# Fitting a two-helix minibinder to a PadR family regulator

The site on this bacterial PadR family transcriptional regulator posed a problem of mixed chemistry. Hydrophobic helix faces lay among charged side chains and exposed loop backbone, so a binder had to cover nonpolar surface without leaving polar groups buried and unpaired. All structures and binding outcomes here were computed, and none was measured in an experiment.

Target sequence: MFGSGWEGRGGGGRHGRDRHGFGGFGRGPGRPERPLEQGDLRWLVLDLIAVQPRHGYEIIKAIEEMMNGHYTPSPGVIYPTLTFLEETGSIASESQATKKLYSVTDEGRAALEANAEAIQAIRARIEGARMRFGGPPAPEMGRAMDNLRAAIQVRLSKGELSPESLAAITAALDRAASEIERS

Starting binder, 72 residues: MSSSSSERRREIQMIRIEIIIHRVERAFLIRAMQSTDLSDDQREGLQEFIEFIDMTIDFLYEMLEYLEEQQQ

The two are predicted to dock like this:
């Protein structure tokens, strides 16, 4: 199965996991409710690039539109995902002035074909959710999350965070999540 | 790429932070599901987004393992 090769044999991570979450050892038993085949970000990204070559910012926008604003992946998620897919052989990049244009490789296309039913199930599930639920419930929260991610991206472009800074950021975010859950 | 060692460490930190950010987003969706103004269909749609977020968190952990193994 795709993906397992670039897990570096460390495929025993949490993701191979528990079920009601995500299928056990990389494959679910049935269809179409198998957790690994319900879709994660890597498959949406690969599928979008297979439709047509894309720049990273176009992928971010495409996913945001697909999710009707309920999820907008940041550059801090998308670009490592693209690096991961490129290093594991599913996509290739070509420099165009100041940006990279990503296209799918023969290996990436073979992986998409081998998992076509799962990918279509992922798209259908997202589209169904989009049609049932309108725009995001809290635009102010969306703007705050965008601002937070931008600040973190800028800070990390200047260098590694110290352990103290990382702990402080992590603690602040954990407090925010707890407050939301209690509200 | 030797210069990528420092970049790889920053990617690891970004992914660790993004995992927590995704938990914050998940908390918002859970809270939104508790609204009394939602239909059953709308609750089901929110559940689908929550499941997508959960699968994305699992993928971020997988990327983290990959990056950490390469860095040693």
């Amino acid at each position: 199965m795709f993906g397992s090769g670039w897990e570096g044999r460390g495929g025993g991570g949490r993701h191979g996991r528990d079920r009601h979450g995500f299928g056990g050892f990389g494959r679910g038993p049935g269809r179409p409710e198998r957790p690994l085949e319900q879709g994660d970000l890597r498959w949406l990204v690969l599928d979008l690039i297979a439709v047509q070559p894309r720049h990273g910012y176009e992928i971010i926008k495409a996913i945001e539109e697909m999710m009707n604003g309920h999820y907008t992946p940041s550059p801090g998620v998308i670009y490592p995902t693209l690096t991961f897919l490129e290093e594991t052989g599913s996509i290739a990049s070509e420099s165009q002035a100041t940006k990279k244009l990503y296209s799918v490789t023969d290996e990436g296309r073979a992986a998409l074909e081998a998992n076509a039913e799962a990918i279509q199930a992922i798209r259908a599930r997202i589209e169904g959710a989009r049609m049932r639920f309108g725009g995001p419930p809290a635009p102010e929260m969306g703007r705050a999350m965008d601002n937070l991610r931008a600040a973190i991206q800028v800070r990390l472009s200047k260098g590694e965070l110290s352990p103290e800074s990382l702990a402080a950021i992590t603690a602040a975010l954990d407090r925010a999540a707890s407050e939301i859950e209690r509200s | 790429m030797s210069s990528s060692s420092s970049e790889r460490r920053r990617e690891i930190q970004m992914i660790r932070i993004e995992i927590i950010i995704h938990r914050v987003e998940r908390a918002f969706l859970i809270r939104a599901m508790q609204s009394t103004d939602l239909s059953d269909d709308q609750r089901e749609g929110l559940q689908e987004f929550i499941e997508f977020i959960d699968m994305t968190i699992d993928f971020l952990y997988e990327m983290l393992e990959y990056l950490e193994e390469q860095q040693q």

The binder's first helix lay mainly along the target's C-terminal helices, while its second crossed the middle of the target's chain and the region around Gly39. Each variant carried two binder mutations and was built on, and compared with, the best design so far.

## The second helix

Glu48Asp with Met55Ala came out ahead in the prediction. Glu48 had rested against the target's Arg125 and Ala129, whereas the shorter Asp48 formed salt bridges with Arg125 and Arg132, the latter previously paired with binder Glu44. Ala55 touched the target's Asp40 in place of Gln38 and Gly39, and binder Thr56 gained a hydrogen bond to the backbone of target Leu41. The smaller side chains may have let the helix settle closer, though their contributions could not be separated. Both were carried forward.

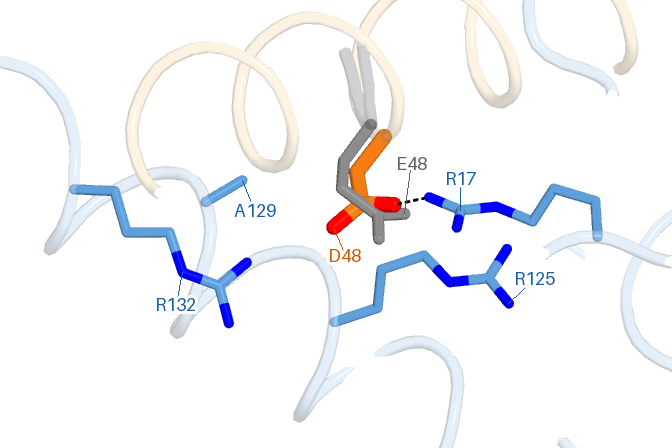
Glu48Asp near the target's Arg125, Ala129 and Arg132, with the old side chain in gray, the new one in orange and target residues in blue. These views use one predicted model apiece and draw its polar contacts as dashes; the description keeps to bonds found in a majority of the models.

Predicted affinity was far lower for Gln42Lys with Phe59Gln. Binder position 42 only grazed the target with either side chain. Phe59, however, had lain against the target's Asp40, Arg42, Thr81 and Phe84. Gln59 made hydrogen bonds to Thr81 and the Arg42 backbone but gave up Phe84, the binder shifted, and its Thr56 lost hold of target Leu41. Polar contacts seemed a poor substitute for the ring's broad surface.

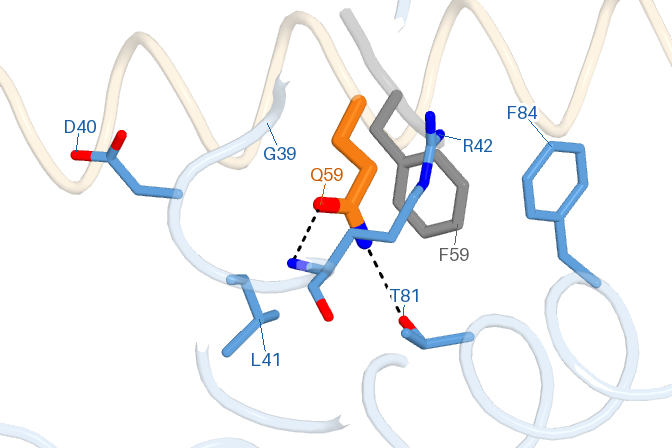
Phe59Gln among the target's Asp40, Leu41, Arg42, Thr81 and Phe84.

## Charged contacts and the rim

The variant with Glu18Arg and Glu62Val underperformed badly in silico. Binder Glu18 had hydrogen-bonded to the target's Ser74, touched Val77 and paired with Arg149. Arg18 kept the Ser74 bond and reached Gln153, but a positive side chain could not pair with Arg149. Val62, meanwhile, lost the glutamate's salt bridge to target Arg42. Removing either acid from its arginine could have explained the drop.

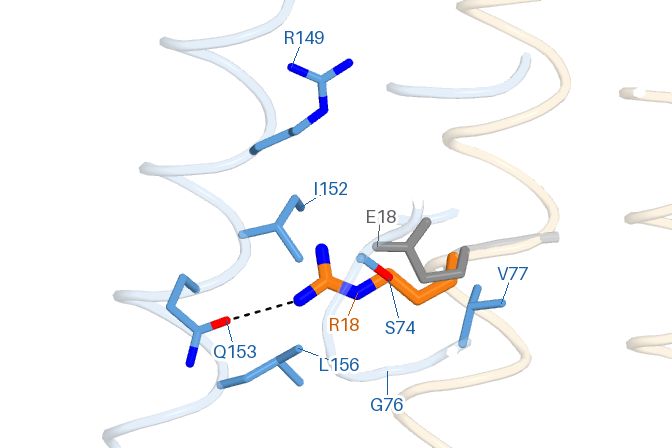
Glu18Arg with the target's Ser74, Gly76, Val77, Arg149 and Gln153.

Gln34Ala with Gln42Ile left predicted affinity about the same and was not kept. Both binder glutamines had been peripheral. Ala34 lost a faint contact with the target's Glu181, and Ile42 settled against Phe133, a hydrophobic contact that brought no evident net benefit.

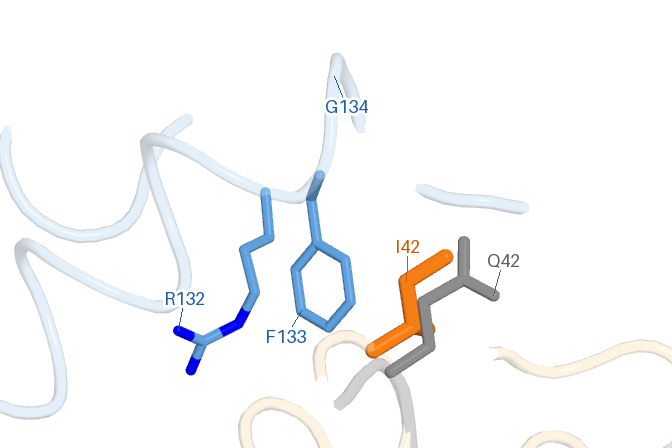
Gln42Ile beside the target's Arg132 and Phe133.

Arg26Lys with Arg31Lys also made little difference to the prediction, and neither was retained. Binder position 26 had no lasting contact before or after. Lys31 reproduced the arginine's hydrogen bond to the backbone of the target's terminal Ser183, suggesting that either long, basic side chain could serve there.

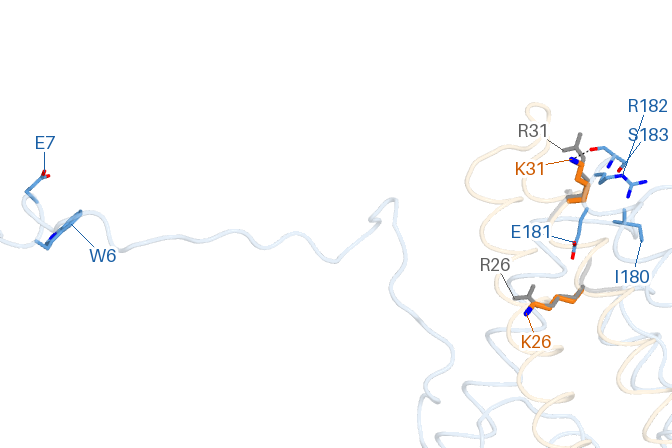
Arg31Lys and Arg26Lys, shown with the target's Ile180, Glu181, Arg182 and Ser183.

Glu18Lys with Tyr66Phe was expected to be a much weaker binder. Lys18 still touched the target's Ser74 but had neither the hydrogen bond to it nor the Arg149 salt bridge. Binder Tyr66 had covered the target's Phe84 and Thr88 while donating a hydrogen bond to Glu87. Phe66, lacking the hydroxyl, held no stable contact, and the binder moved. Both helices had thus lost a polar attachment, and either loss could have mattered.

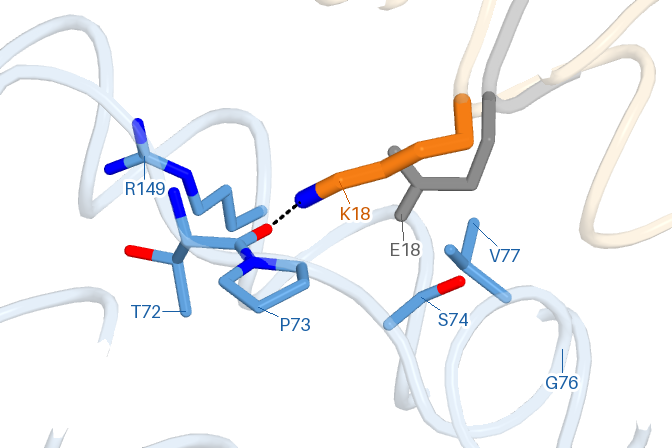
Glu18Lys near the target's Ser74, Gly76, Val77 and Arg149.

## Packing along both helices

Arg10His with Thr56Gln fell far behind in the prediction. His10 kept the arginine's hydrogen bond to the backbone of target Leu156 and its contact with Gly159, although it no longer reached Glu160. Gln56, like threonine, bonded to the backbone of target Leu41. These modest local changes did not explain so large a loss, though the binder as a whole did shift.

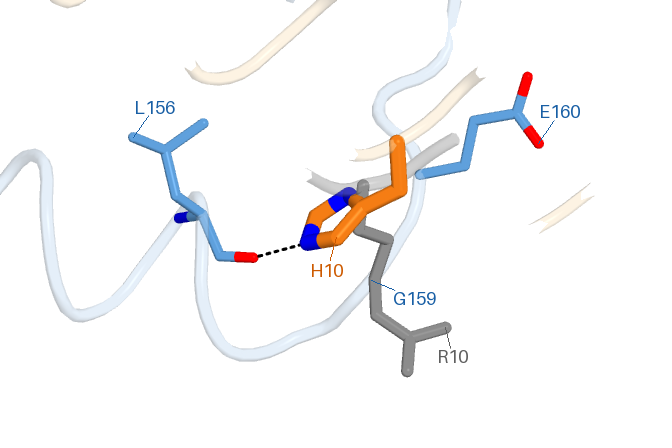
Arg10His beside the target's Leu156, Gly159 and Glu160.

Combining Ile17Met and Glu18Asp lowered predicted affinity sharply. Met17 preserved the contacts with the target's Ile152 and Leu166 and added Ile169. Asp18 hydrogen-bonded to the target's Ser74 and the Gly76 backbone but lost Val77 and the Arg149 salt bridge. The charge was unchanged, so the acid's reach may have mattered, although a cost from the flexible methionine could not be excluded.

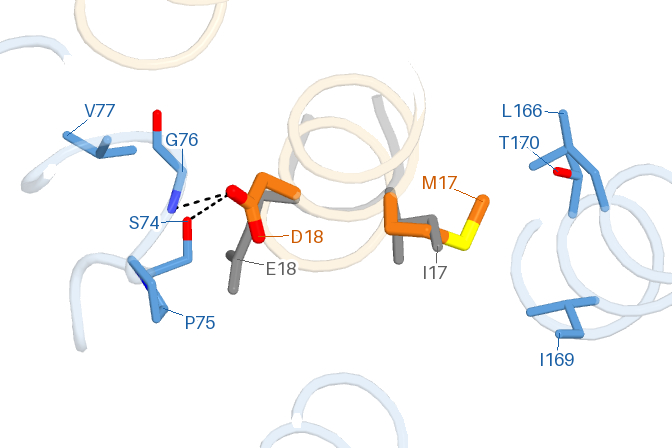
Ile17Met and Glu18Asp with the target's Ser74, Gly76, Val77, Leu166 and Ile169.

Phe49Ile with Met63Arg performed far worse in silico. Binder Phe49 had spanned the target's Met67, His70, Ala129 and Phe133, of which isoleucine reached only His70 and Phe133. Met63 had covered the target's Pro80, Thr81 and Phe84, while Arg63 merely brushed Pro80. Both mutations thinned the nonpolar packing, and a charged group was probably ill suited to the proline and phenylalanine surface.

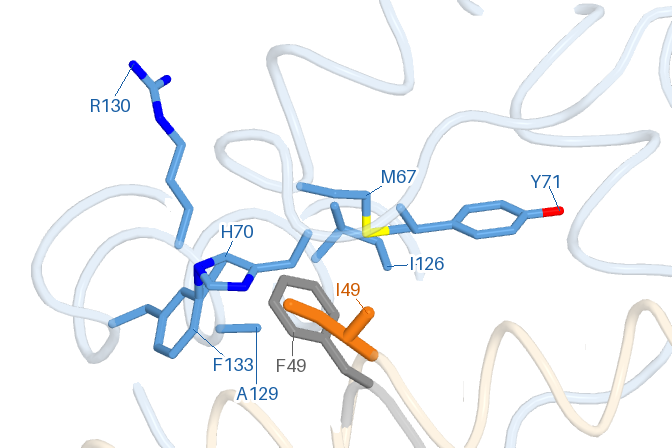
Phe49Ile among the target's Met67, His70, Ala129 and Phe133.

A much weaker binder was also predicted from Glu11Asp with Glu18Asp. Asp11 lost the glutamate's contact with target Pro80, and Asp18 held only the hydrogen bond to Ser74. Every replacement of binder Glu18, whether basic or shorter, had lost the salt bridge to target Arg149. That pointed to a need for both charge and length, although each had come with a second mutation.

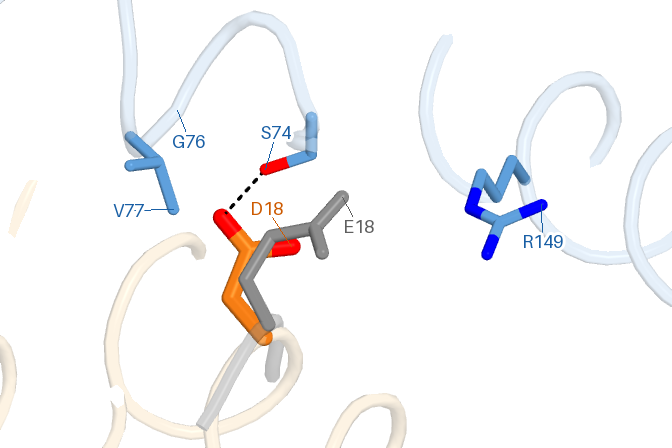
Glu18Asp near the target's Ser74, Val77 and Arg149.

## Around the target's Arg42 and Phe84

Phe28Leu with Phe59Asn came out far behind in the prediction. Leu28 maintained the contacts with the target's Met141 and Ile180 and added Met145. Asn59 hydrogen-bonded to target Arg42 but left Asp40, Thr81 and Phe84, and binder Thr56 again lost its bond to target Leu41. The resemblance to the Gln59 variant made position 59 the likelier cause.

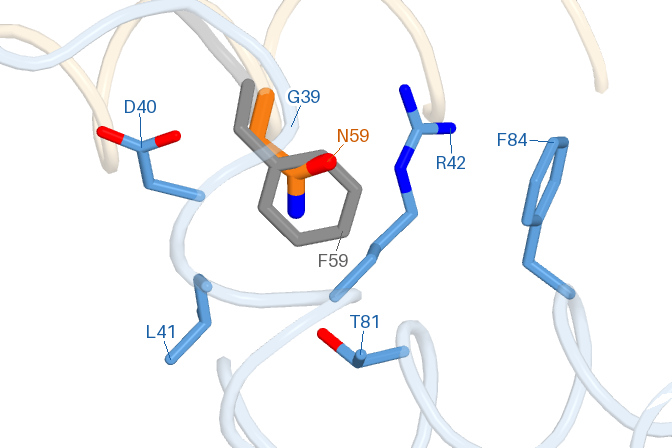
Phe59Asn with the target's Asp40, Arg42, Thr81 and Phe84.

Gln47Arg with Met63Leu outperformed the best design so far in silico, and both mutations were carried forward. Binder position 47 had no persistent target contact with either residue. Leu63 stayed on the target's Pro80 and Phe84 while letting go of Thr81, and binder Asp48 lost its salt bridge to target Arg125. The contacts offered no clear reason for the gain. Leucine may have fitted the nonpolar patch with less flexibility than methionine, or Arg47 may have acted indirectly.

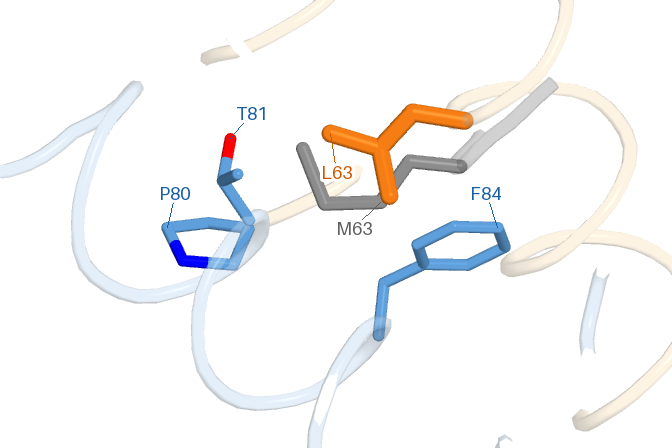
Met63Leu against the target's Pro80, Thr81 and Phe84.

Predicted affinity was lower with Glu44Arg and Phe59Asp. Binder Arg44 placed a positive charge near the target's Arg132, which the glutamate had only skimmed. Asp59 formed a salt bridge with target Arg42 and hydrogen bonds to the Gly39 and Arg42 backbone, but abandoned Thr81 and Phe84. The new charge pair may have partly offset the missing ring, since the decline was milder than in the earlier variants at position 59.

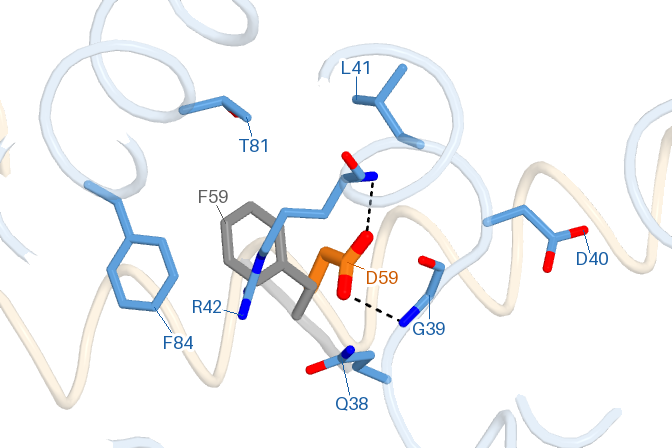
Phe59Asp among the target's Gly39, Arg42, Thr81 and Phe84.

Asp58Ala with Phe59Asp underperformed by a wide margin in silico. Ala58 gave up a salt bridge to the target's Arg34. This time Asp59 bonded to the backbone of target Gly39 and Leu41 without pairing with Arg42. With neither salt bridge present, little apparently compensated for the lost aromatic packing. As with every replacement of Phe59, binder Thr56 lost its hydrogen bond to Leu41.

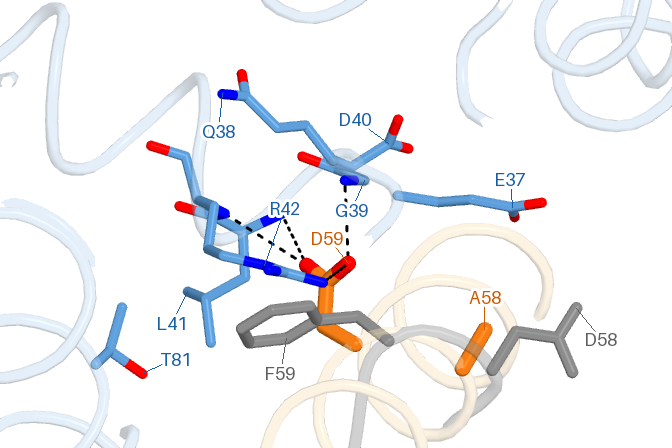
Phe59Asp and Asp58Ala near the target's Gln38, Gly39, Leu41 and Arg42.

## Beside the target's Leu148 and Arg132

Ile21Leu with Glu44Arg came out about level in the prediction and was not adopted. Leu21 kept the contacts with the target's Leu148 and Arg149 and added Met145 and Leu173, while the binder shifted. Binder Arg44 again sat near target Arg132. Unless the two mutations cancelled out, both were tolerated, which suggested that Phe59Asp had driven the decline when paired with Glu44Arg.

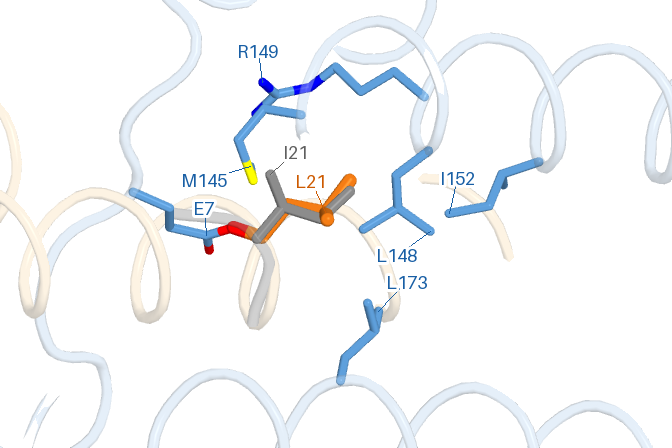
Ile21Leu among the target's Met145, Leu148, Arg149 and Leu173.

## What the target asked of a binder

The best design overall carried Gln47Arg, Glu48Asp, Met55Ala and Met63Leu. It came out ahead of the starting binder in the prediction, with a confidently modelled interface.

Final sequence: MSSSSSERRREIQMIRIEIIIHRVERAFLIRAMQSTDLSDDQREGLRDFIEFIDATIDFLYELLEYLEEQQQ

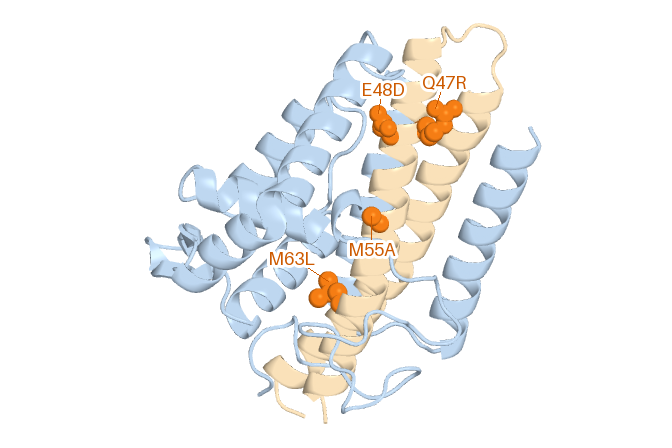
The whole final complex, with the target in pale blue, the binder in pale orange and the side chains that differ from the start as orange spheres.

The predictions favored hydrophobic packing from both helices, held in register by well-placed polar groups. On the first helix, binder Ile17, Ile21, Val24 and Phe28 covered the target's C-terminal helices, and leucine appeared acceptable at 21. Position 18 seemed to need glutamate, which could reach both Ser74 and Arg149 on the target.

On the second helix, the predictions favored phenylalanine at 59 and leucine at 63 against the target's Phe84 patch, and the small Ala55 alongside Asp48. Binder Phe49 and Phe52 covered target Met67, Thr56 held the backbone of target Leu41, and Tyr66 bonded to target Glu87. Binder Asp48, Asp58 and Glu62 paired with the target's Arg132, Arg34 and Arg42, respectively. Because mutations came in pairs, the evidence was strongest at the repeatedly varied positions 18 and 59.

The predictions argued against a polar residue at binder position 59, a shorter or basic one at 18 and, less firmly, arginine at 63. Binder positions 26, 31, 34, 42 and 44 appeared more permissive, and added contacts alone were no reliable sign of higher predicted affinity.